Designing an antibody Fv against a HicB family antitoxin

The target is a type II toxin-antitoxin system HicB family antitoxin from Chloroflexota, possibly a single domain: MVLYQLDYILHEPSEDQAWLYMAEIPDLPGCRAWAESANAVLAELSVVAEQFIISYKERGDQLPAAIAQSLNGQGRISVAV

The starting binder is this antibody Fv: VH: QVQLQQSRAELARPGASVKMSCKASGYKKELLYIQWVKQRPGQALEWIGYINSRKNKGKNNQKFKDKATLTADKSSSTAYMQLSSLTSDDSAVYYCARFKQSEYYWGQGTTLTVSS VL: DIVLTQSPAILSVTPGDSVSLSCRASQSIHKIIHWYQQRSHESPRLLITYGMILASGIPSRFSGNGSGTDFTLNINSVETEDFGMYFCQQGIPSSATFGGGTKLEIK

The target site includes a loop carrying Pro13, Glu15, Asp16, Ala18, Trp19 and Leu20, a strand from Arg32 to Trp34 with Gly30 and Glu36 nearby, and a helical face from Glu44 to Arg59.

Every structure and binding outcome here comes from computation rather than experiment. Binder residues are marked heavy or light and numbered sequentially along each chain. Each variant is built on, and compared with, the best design so far, and only improvements carry forward.

Q: True or false: heavy K57W with heavy F99W weakens predicted binding.

A: True, it weakens. Heavy Trp57 still lies against target Trp19, but heavy Trp99 loses the phenylalanine's contact with target Trp34. Hydrogen bonds from heavy Asn52 to target Trp19 and heavy Ser102 to target Glu44 also disappear, so the added bulk may disturb its neighbours.

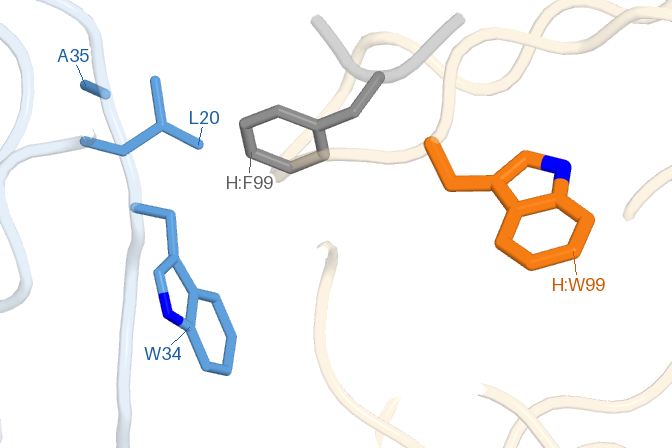
Heavy F99W near target Leu20, Trp34 and Ala35, with the old side chain gray, the new orange and the target blue. The close-ups each come from a single predicted structure, whose polar contacts are dashed; a bond that most other predictions lack is treated as absent in the text.

Q: How does modelled binding shift, if at all, with heavy L32F?

A: It hardly shifts. In CDR-H1, phenylalanine rests against target Glu36 just as leucine does. Heavy Gln101 gains contact with target Glu44, without evident benefit.

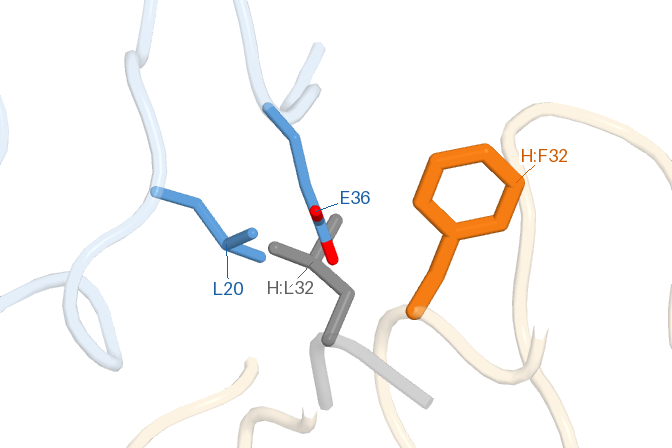
Heavy L32F beside target Leu20 and Glu36.

Q: Would heavy K55Y make predicted binding worse or better?

A: Better, and this becomes the best design so far. The CDR-H2 lysine packs only against target Trp19, whereas tyrosine also reaches target Pro13. An aromatic face suits both proline and tryptophan rings, which probably explains the gain.

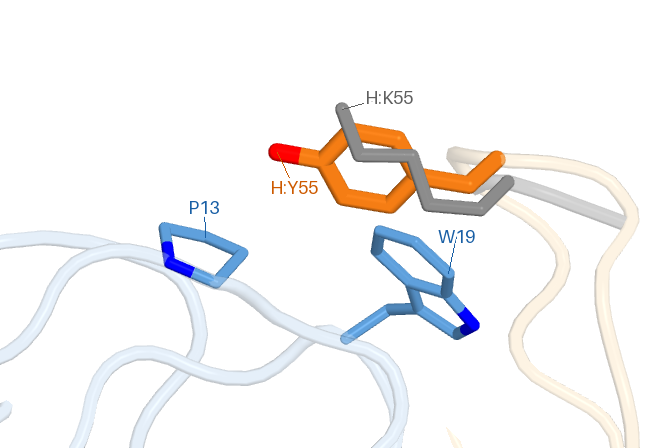
Heavy K55Y beside target Pro13 and Trp19.

Q: Will light P93D let the modelled binder engage more strongly?

A: No, less strongly. The CDR-L3 proline sits against target Leu20 and Trp34, while aspartate only grazes target Arg32 and Trp34. The pose shifts, adding heavy-chain contacts but breaking light Tyr50's hydrogen bond to target Arg32. A charge probably suits this hydrophobic patch poorly.

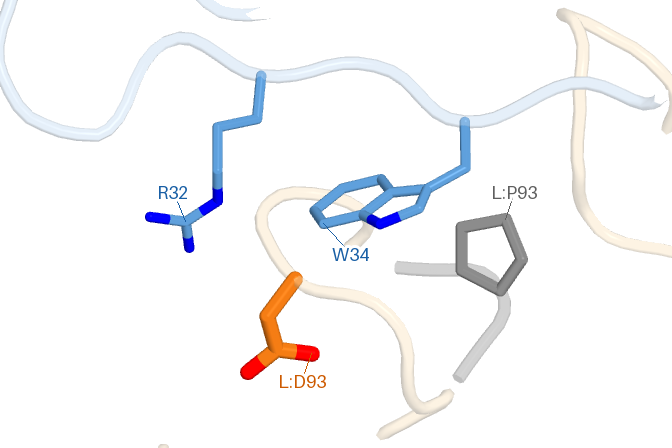
Light P93D near target Arg32 and Trp34, with the old binder laid onto the new pose.

Q: True or false: heavy L32M makes a weaker predicted binder.

A: False; it barely changes. Flexible methionine takes over leucine's contact with target Glu36 and finds no new partner.

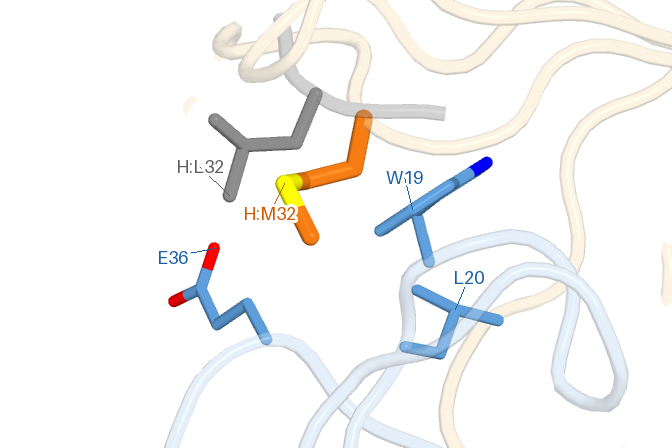
Heavy L32M near target Trp19, Leu20 and Glu36.

Q: Can you tell how computed binding shifts with heavy N52W plus heavy K59N?

A: It shifts sharply downward. Heavy Asn52 hydrogen-bonds to the backbone of target Ala18 and Trp19. Tryptophan touches more residues but drops the Ala18 bond, and heavy Tyr55 loses target Pro13. Heavy position 59 has no lasting contact either way, so crowding at heavy 52 is the likelier, though untested, cause.

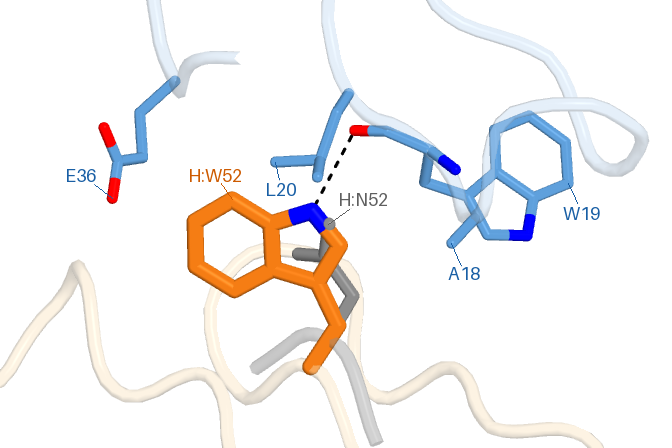
Heavy N52W among target Ala18, Trp19, Leu20 and Glu36.

Q: Hypothetically, would heavy L32K make predicted binding worse or better?

A: Neither. Lysine could in principle pair with acidic target Glu36, but it simply packs there as leucine does, forming no salt bridge.

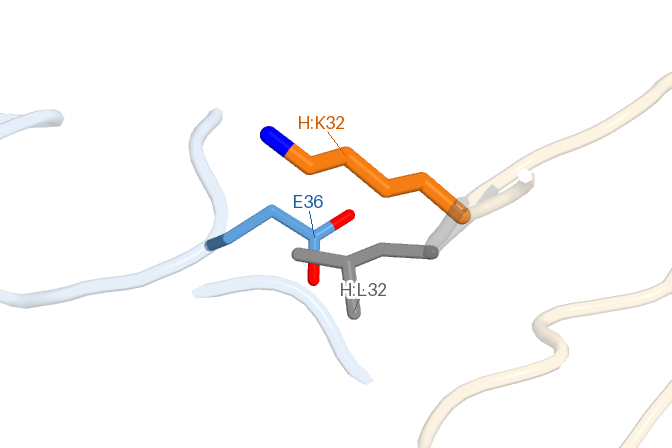
Heavy L32K beside target Glu36.

Q: Will heavy K57L with light P93I strengthen predicted engagement?

A: No, it is far weaker. Heavy Leu57 stays on target Trp19, and light Ile93 adds target Gln17 and Ala18 to proline's contacts. However, heavy Tyr55 leaves target Pro13, and light Ser94 leaves target Ala18. New hydrophobic contact may come at the expense of the existing fit.

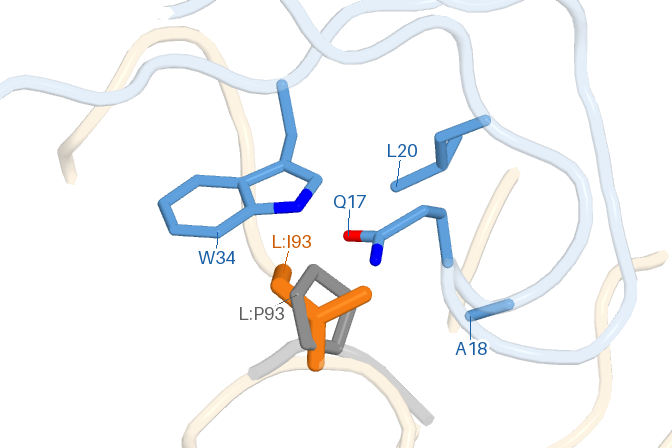
Light P93I among target Gln17, Ala18, Leu20 and Trp34.

Q: True or false: heavy L32Y with heavy K57E weakens modelled binding.

A: True, by a wide margin. The original residues touch target Glu36 and Trp19 respectively, but the variant cannot be placed reliably, so its contacts offer no explanation. Reversing a charge near the target's acidic loop is one possible cause.

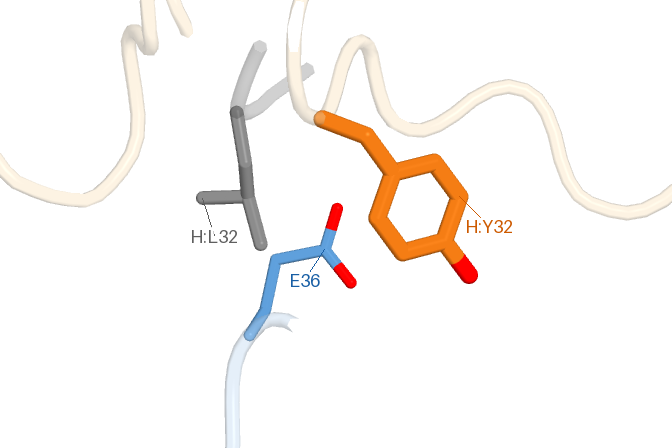
Heavy L32Y near target Glu36, with the variant laid onto the earlier design's pose.

Q: How does predicted binding move, if at all, with heavy L32Y plus heavy Q101I?

A: It stays about level. Heavy Tyr32 keeps the contact with target Glu36. In CDR-H3, isoleucine trades glutamine's contacts with target Ala33 and Val48, and its hydrogen bond to the target Trp34 backbone, for packing against target Glu44. Tyrosine's tolerance here points to heavy K57E as the previous variant's problem.

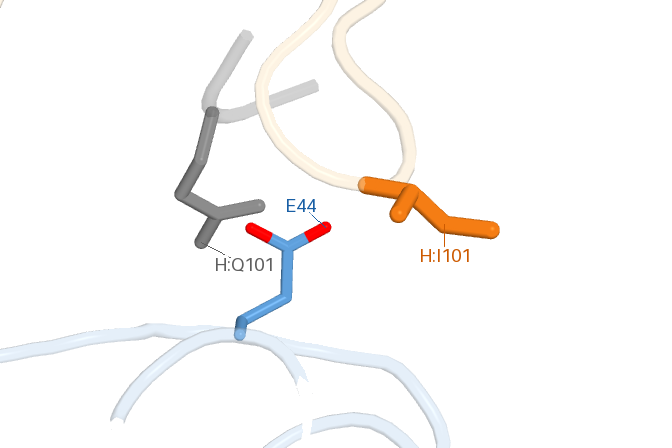
Heavy Q101I near target Glu44, with the old binder laid onto the new pose.

Q: Would heavy Y33K with heavy N52S make computed binding worse or better?

A: Worse. Heavy Lys33 still meets target Ala18 and Leu20, though without a ring to cover them. Heavy Ser52 only brushes target Trp19 and lacks asparagine's hydrogen bonds to the backbone, perhaps because it is too short. Either substitution could contribute.

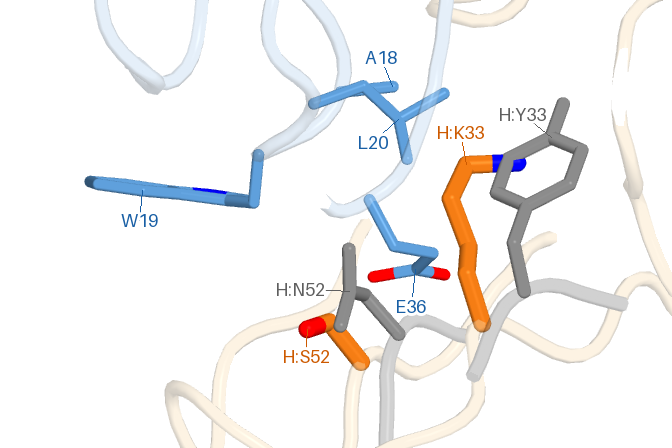
Heavy Y33K and N52S near target Ala18, Trp19, Leu20 and Glu36.

Q: Will heavy K57T let the modelled binder hold on more strongly?

A: No, much less strongly. Threonine keeps lysine's contact with target Trp19 and even adds a hydrogen bond, yet heavy Tyr55 loses target Pro13. This lone substitution shows that heavy Lys57 matters. Its length may support the local packing, and its charge may complement target Glu15 and Asp16, although no salt bridge appears.

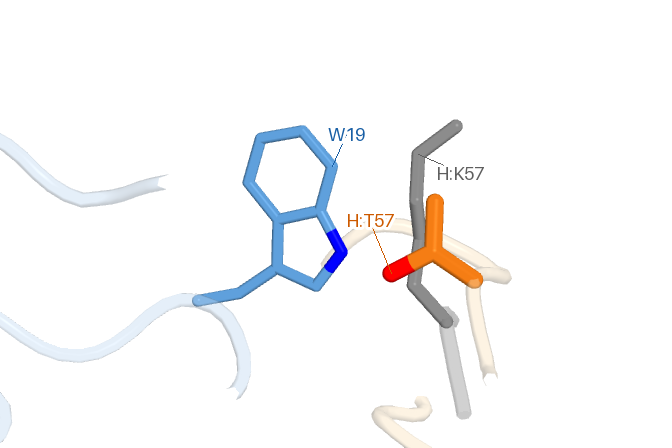
Heavy K57T beside target Trp19.

Q: True or false: heavy F99V with light H30E weakens predicted binding.

A: False, it strengthens, and both substitutions join heavy K55Y in the best design so far. In CDR-L1, histidine only skims target Pro29 and Gly30, whereas glutamate packs against target Gly30 and forms a salt bridge with target Arg32. Heavy Val99 gives up target Trp34, which light Ile32 now touches. The charge pair is a plausible source of the gain, but neither substitution is tested alone.

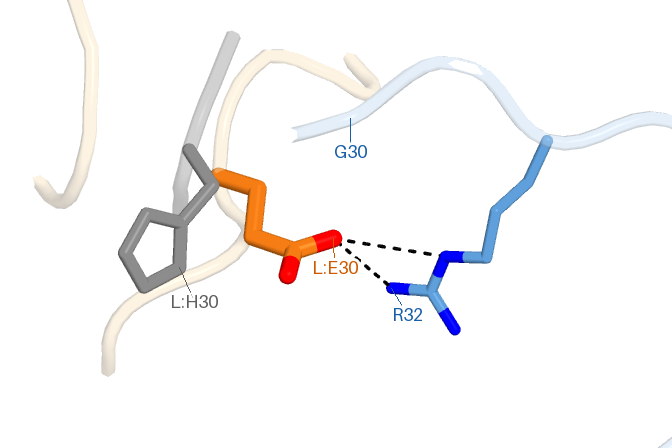
Light H30E beside target Gly30 and Arg32.

Q: Can you tell how modelled binding shifts with light I53F?

A: It scarcely moves. In CDR-L2, phenylalanine meets the same target helix residues as isoleucine, Gln51 and Phe52, while heavy Gln101 stops packing against target Glu44.

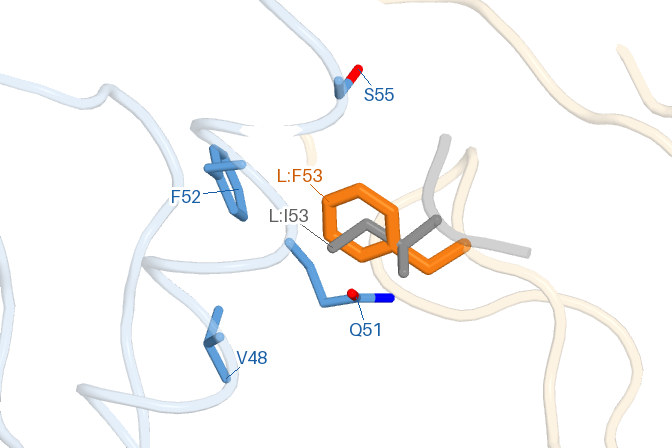
Light I53F near target Val48, Gln51, Phe52 and Ser55.

Q: Would light I53V make predicted binding worse or better?

A: Neither. The shorter valine keeps target Gln51 and lets go of target Phe52, suggesting that this particular contact contributes little.

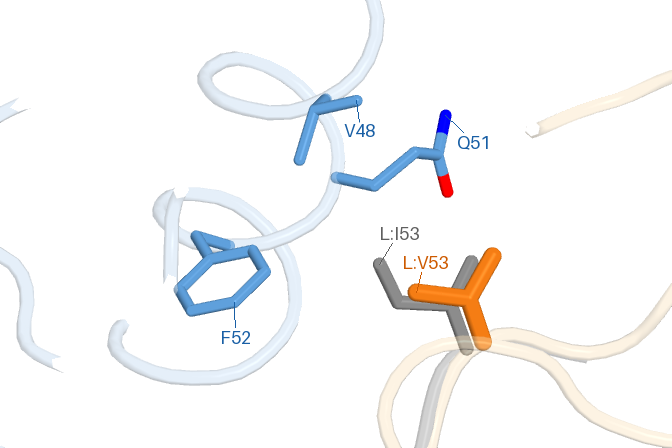
Light I53V near target Val48, Gln51 and Phe52.

Q: Will heavy L31G with light P93Y strengthen computed engagement?

A: No, it weakens. Light Tyr93 retains proline's contacts with target Leu20 and Trp34, but light Ile32 and Ile92 both lose that tryptophan. Heavy position 31, previously without a stable contact, now grazes target Glu36 as heavy Leu32 loses it. Tyrosine's bulk or glycine's flexibility could be responsible.

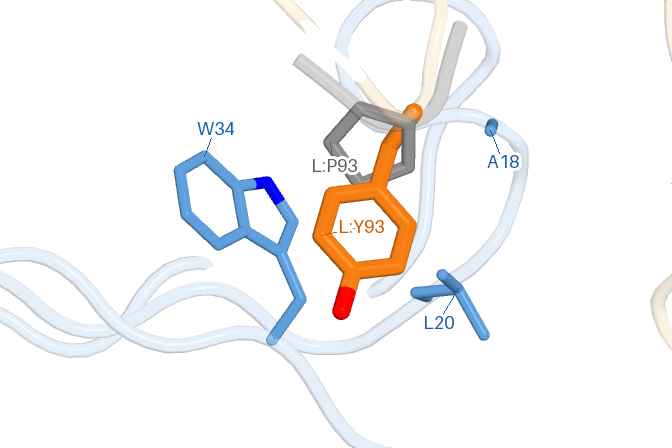
Light P93Y near target Ala18, Leu20 and Trp34.

Q: True or false: heavy N52V with light Y50D makes a weaker predicted binder.

A: True, far weaker. Valine's side chain cannot replace asparagine's hydrogen bonds to target Ala18 and Trp19. Aspartate keeps target Phe52 but loses tyrosine's contact with target Val48 and its bond to the target Arg32 backbone. Heavy Tyr55 and light Glu30 lose packing too. Removing anchors on both chains probably explains the large drop.

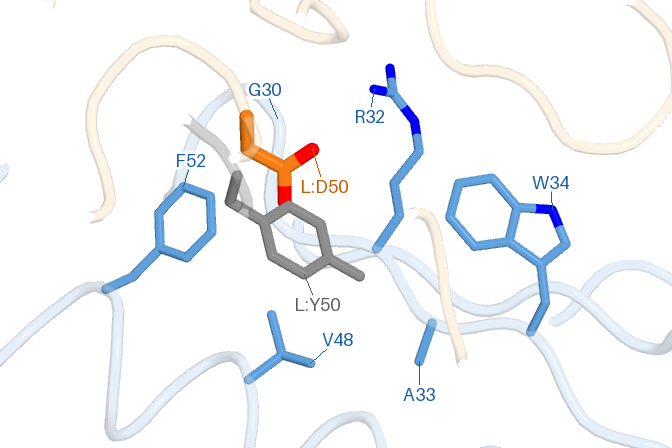
Light Y50D near target Arg32, Trp34, Val48 and Phe52.

Q: How does predicted binding shift, if at all, with heavy K57M plus light I32W?

A: It shifts downward. Methionine keeps the contact with target Trp19 but lacks lysine's charge. Light Trp32 retains target Arg32 and Trp34 while losing Gly30, and light Ile92 comes off target Trp34. Lost charge, crowding or both may be at work.

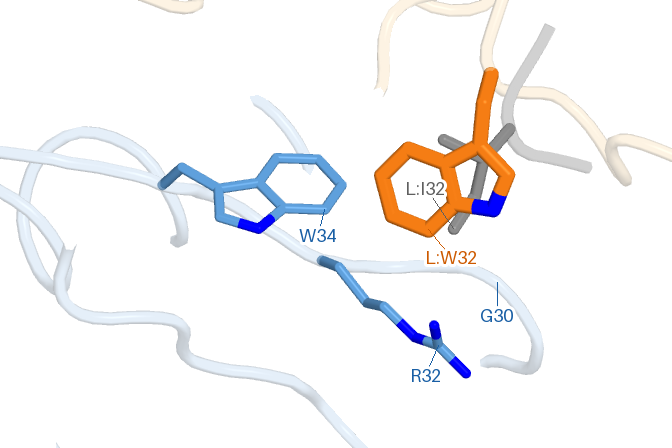
Light I32W beside target Gly30, Arg32 and Trp34.

The best design overall carries heavy K55Y, heavy F99V and light H30E: VH: QVQLQQSRAELARPGASVKMSCKASGYKKELLYIQWVKQRPGQALEWIGYINSRYNKGKNNQKFKDKATLTADKSSSTAYMQLSSLTSDDSAVYYCARVKQSEYYWGQGTTLTVSS VL: DIVLTQSPAILSVTPGDSVSLSCRASQSIEKIIHWYQQRSHESPRLLITYGMILASGIPSRFSGNGSGTDFTLNINSVETEDFGMYFCQQGIPSSATFGGGTKLEIK

It is predicted to bind better than the starting design, with moderate confidence in the modelled interface.

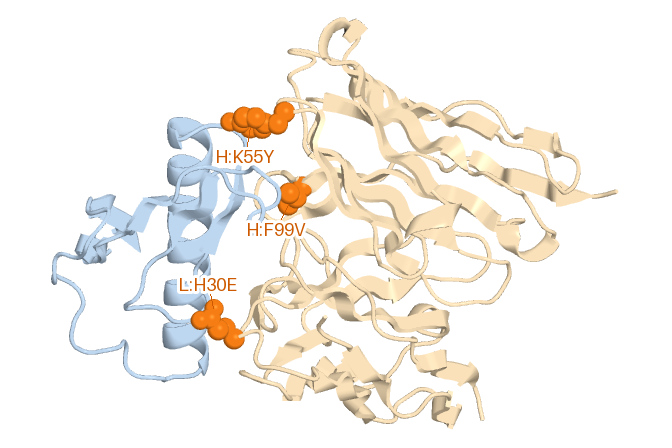
The final complex, with the target pale blue, the binder pale orange and side chains that differ from the start as orange spheres.

At the target's Trp19 loop, the predictions favor an aromatic tyrosine at heavy 55, a compact hydrogen-bonding asparagine at heavy 52 and a long, positive lysine at heavy 57. Around target Leu20 and Trp34, they favor modest hydrophobic side chains: light Ile32, Ile92 and Pro93. Light Tyr50 links the target's strand and helix, and an acidic light Glu30 facing target Arg32 is favored together with a small heavy Val99.

Heavy 32 and light 53 tolerate several side chains without predicted gain. The predictions argue against replacing heavy Lys57 or putting a negative charge at light 93. From paired substitutions, they also discourage adding bulk around target Trp34 and giving up the hydrogen bonds that heavy Asn52 and light Tyr50 make to the target's backbone.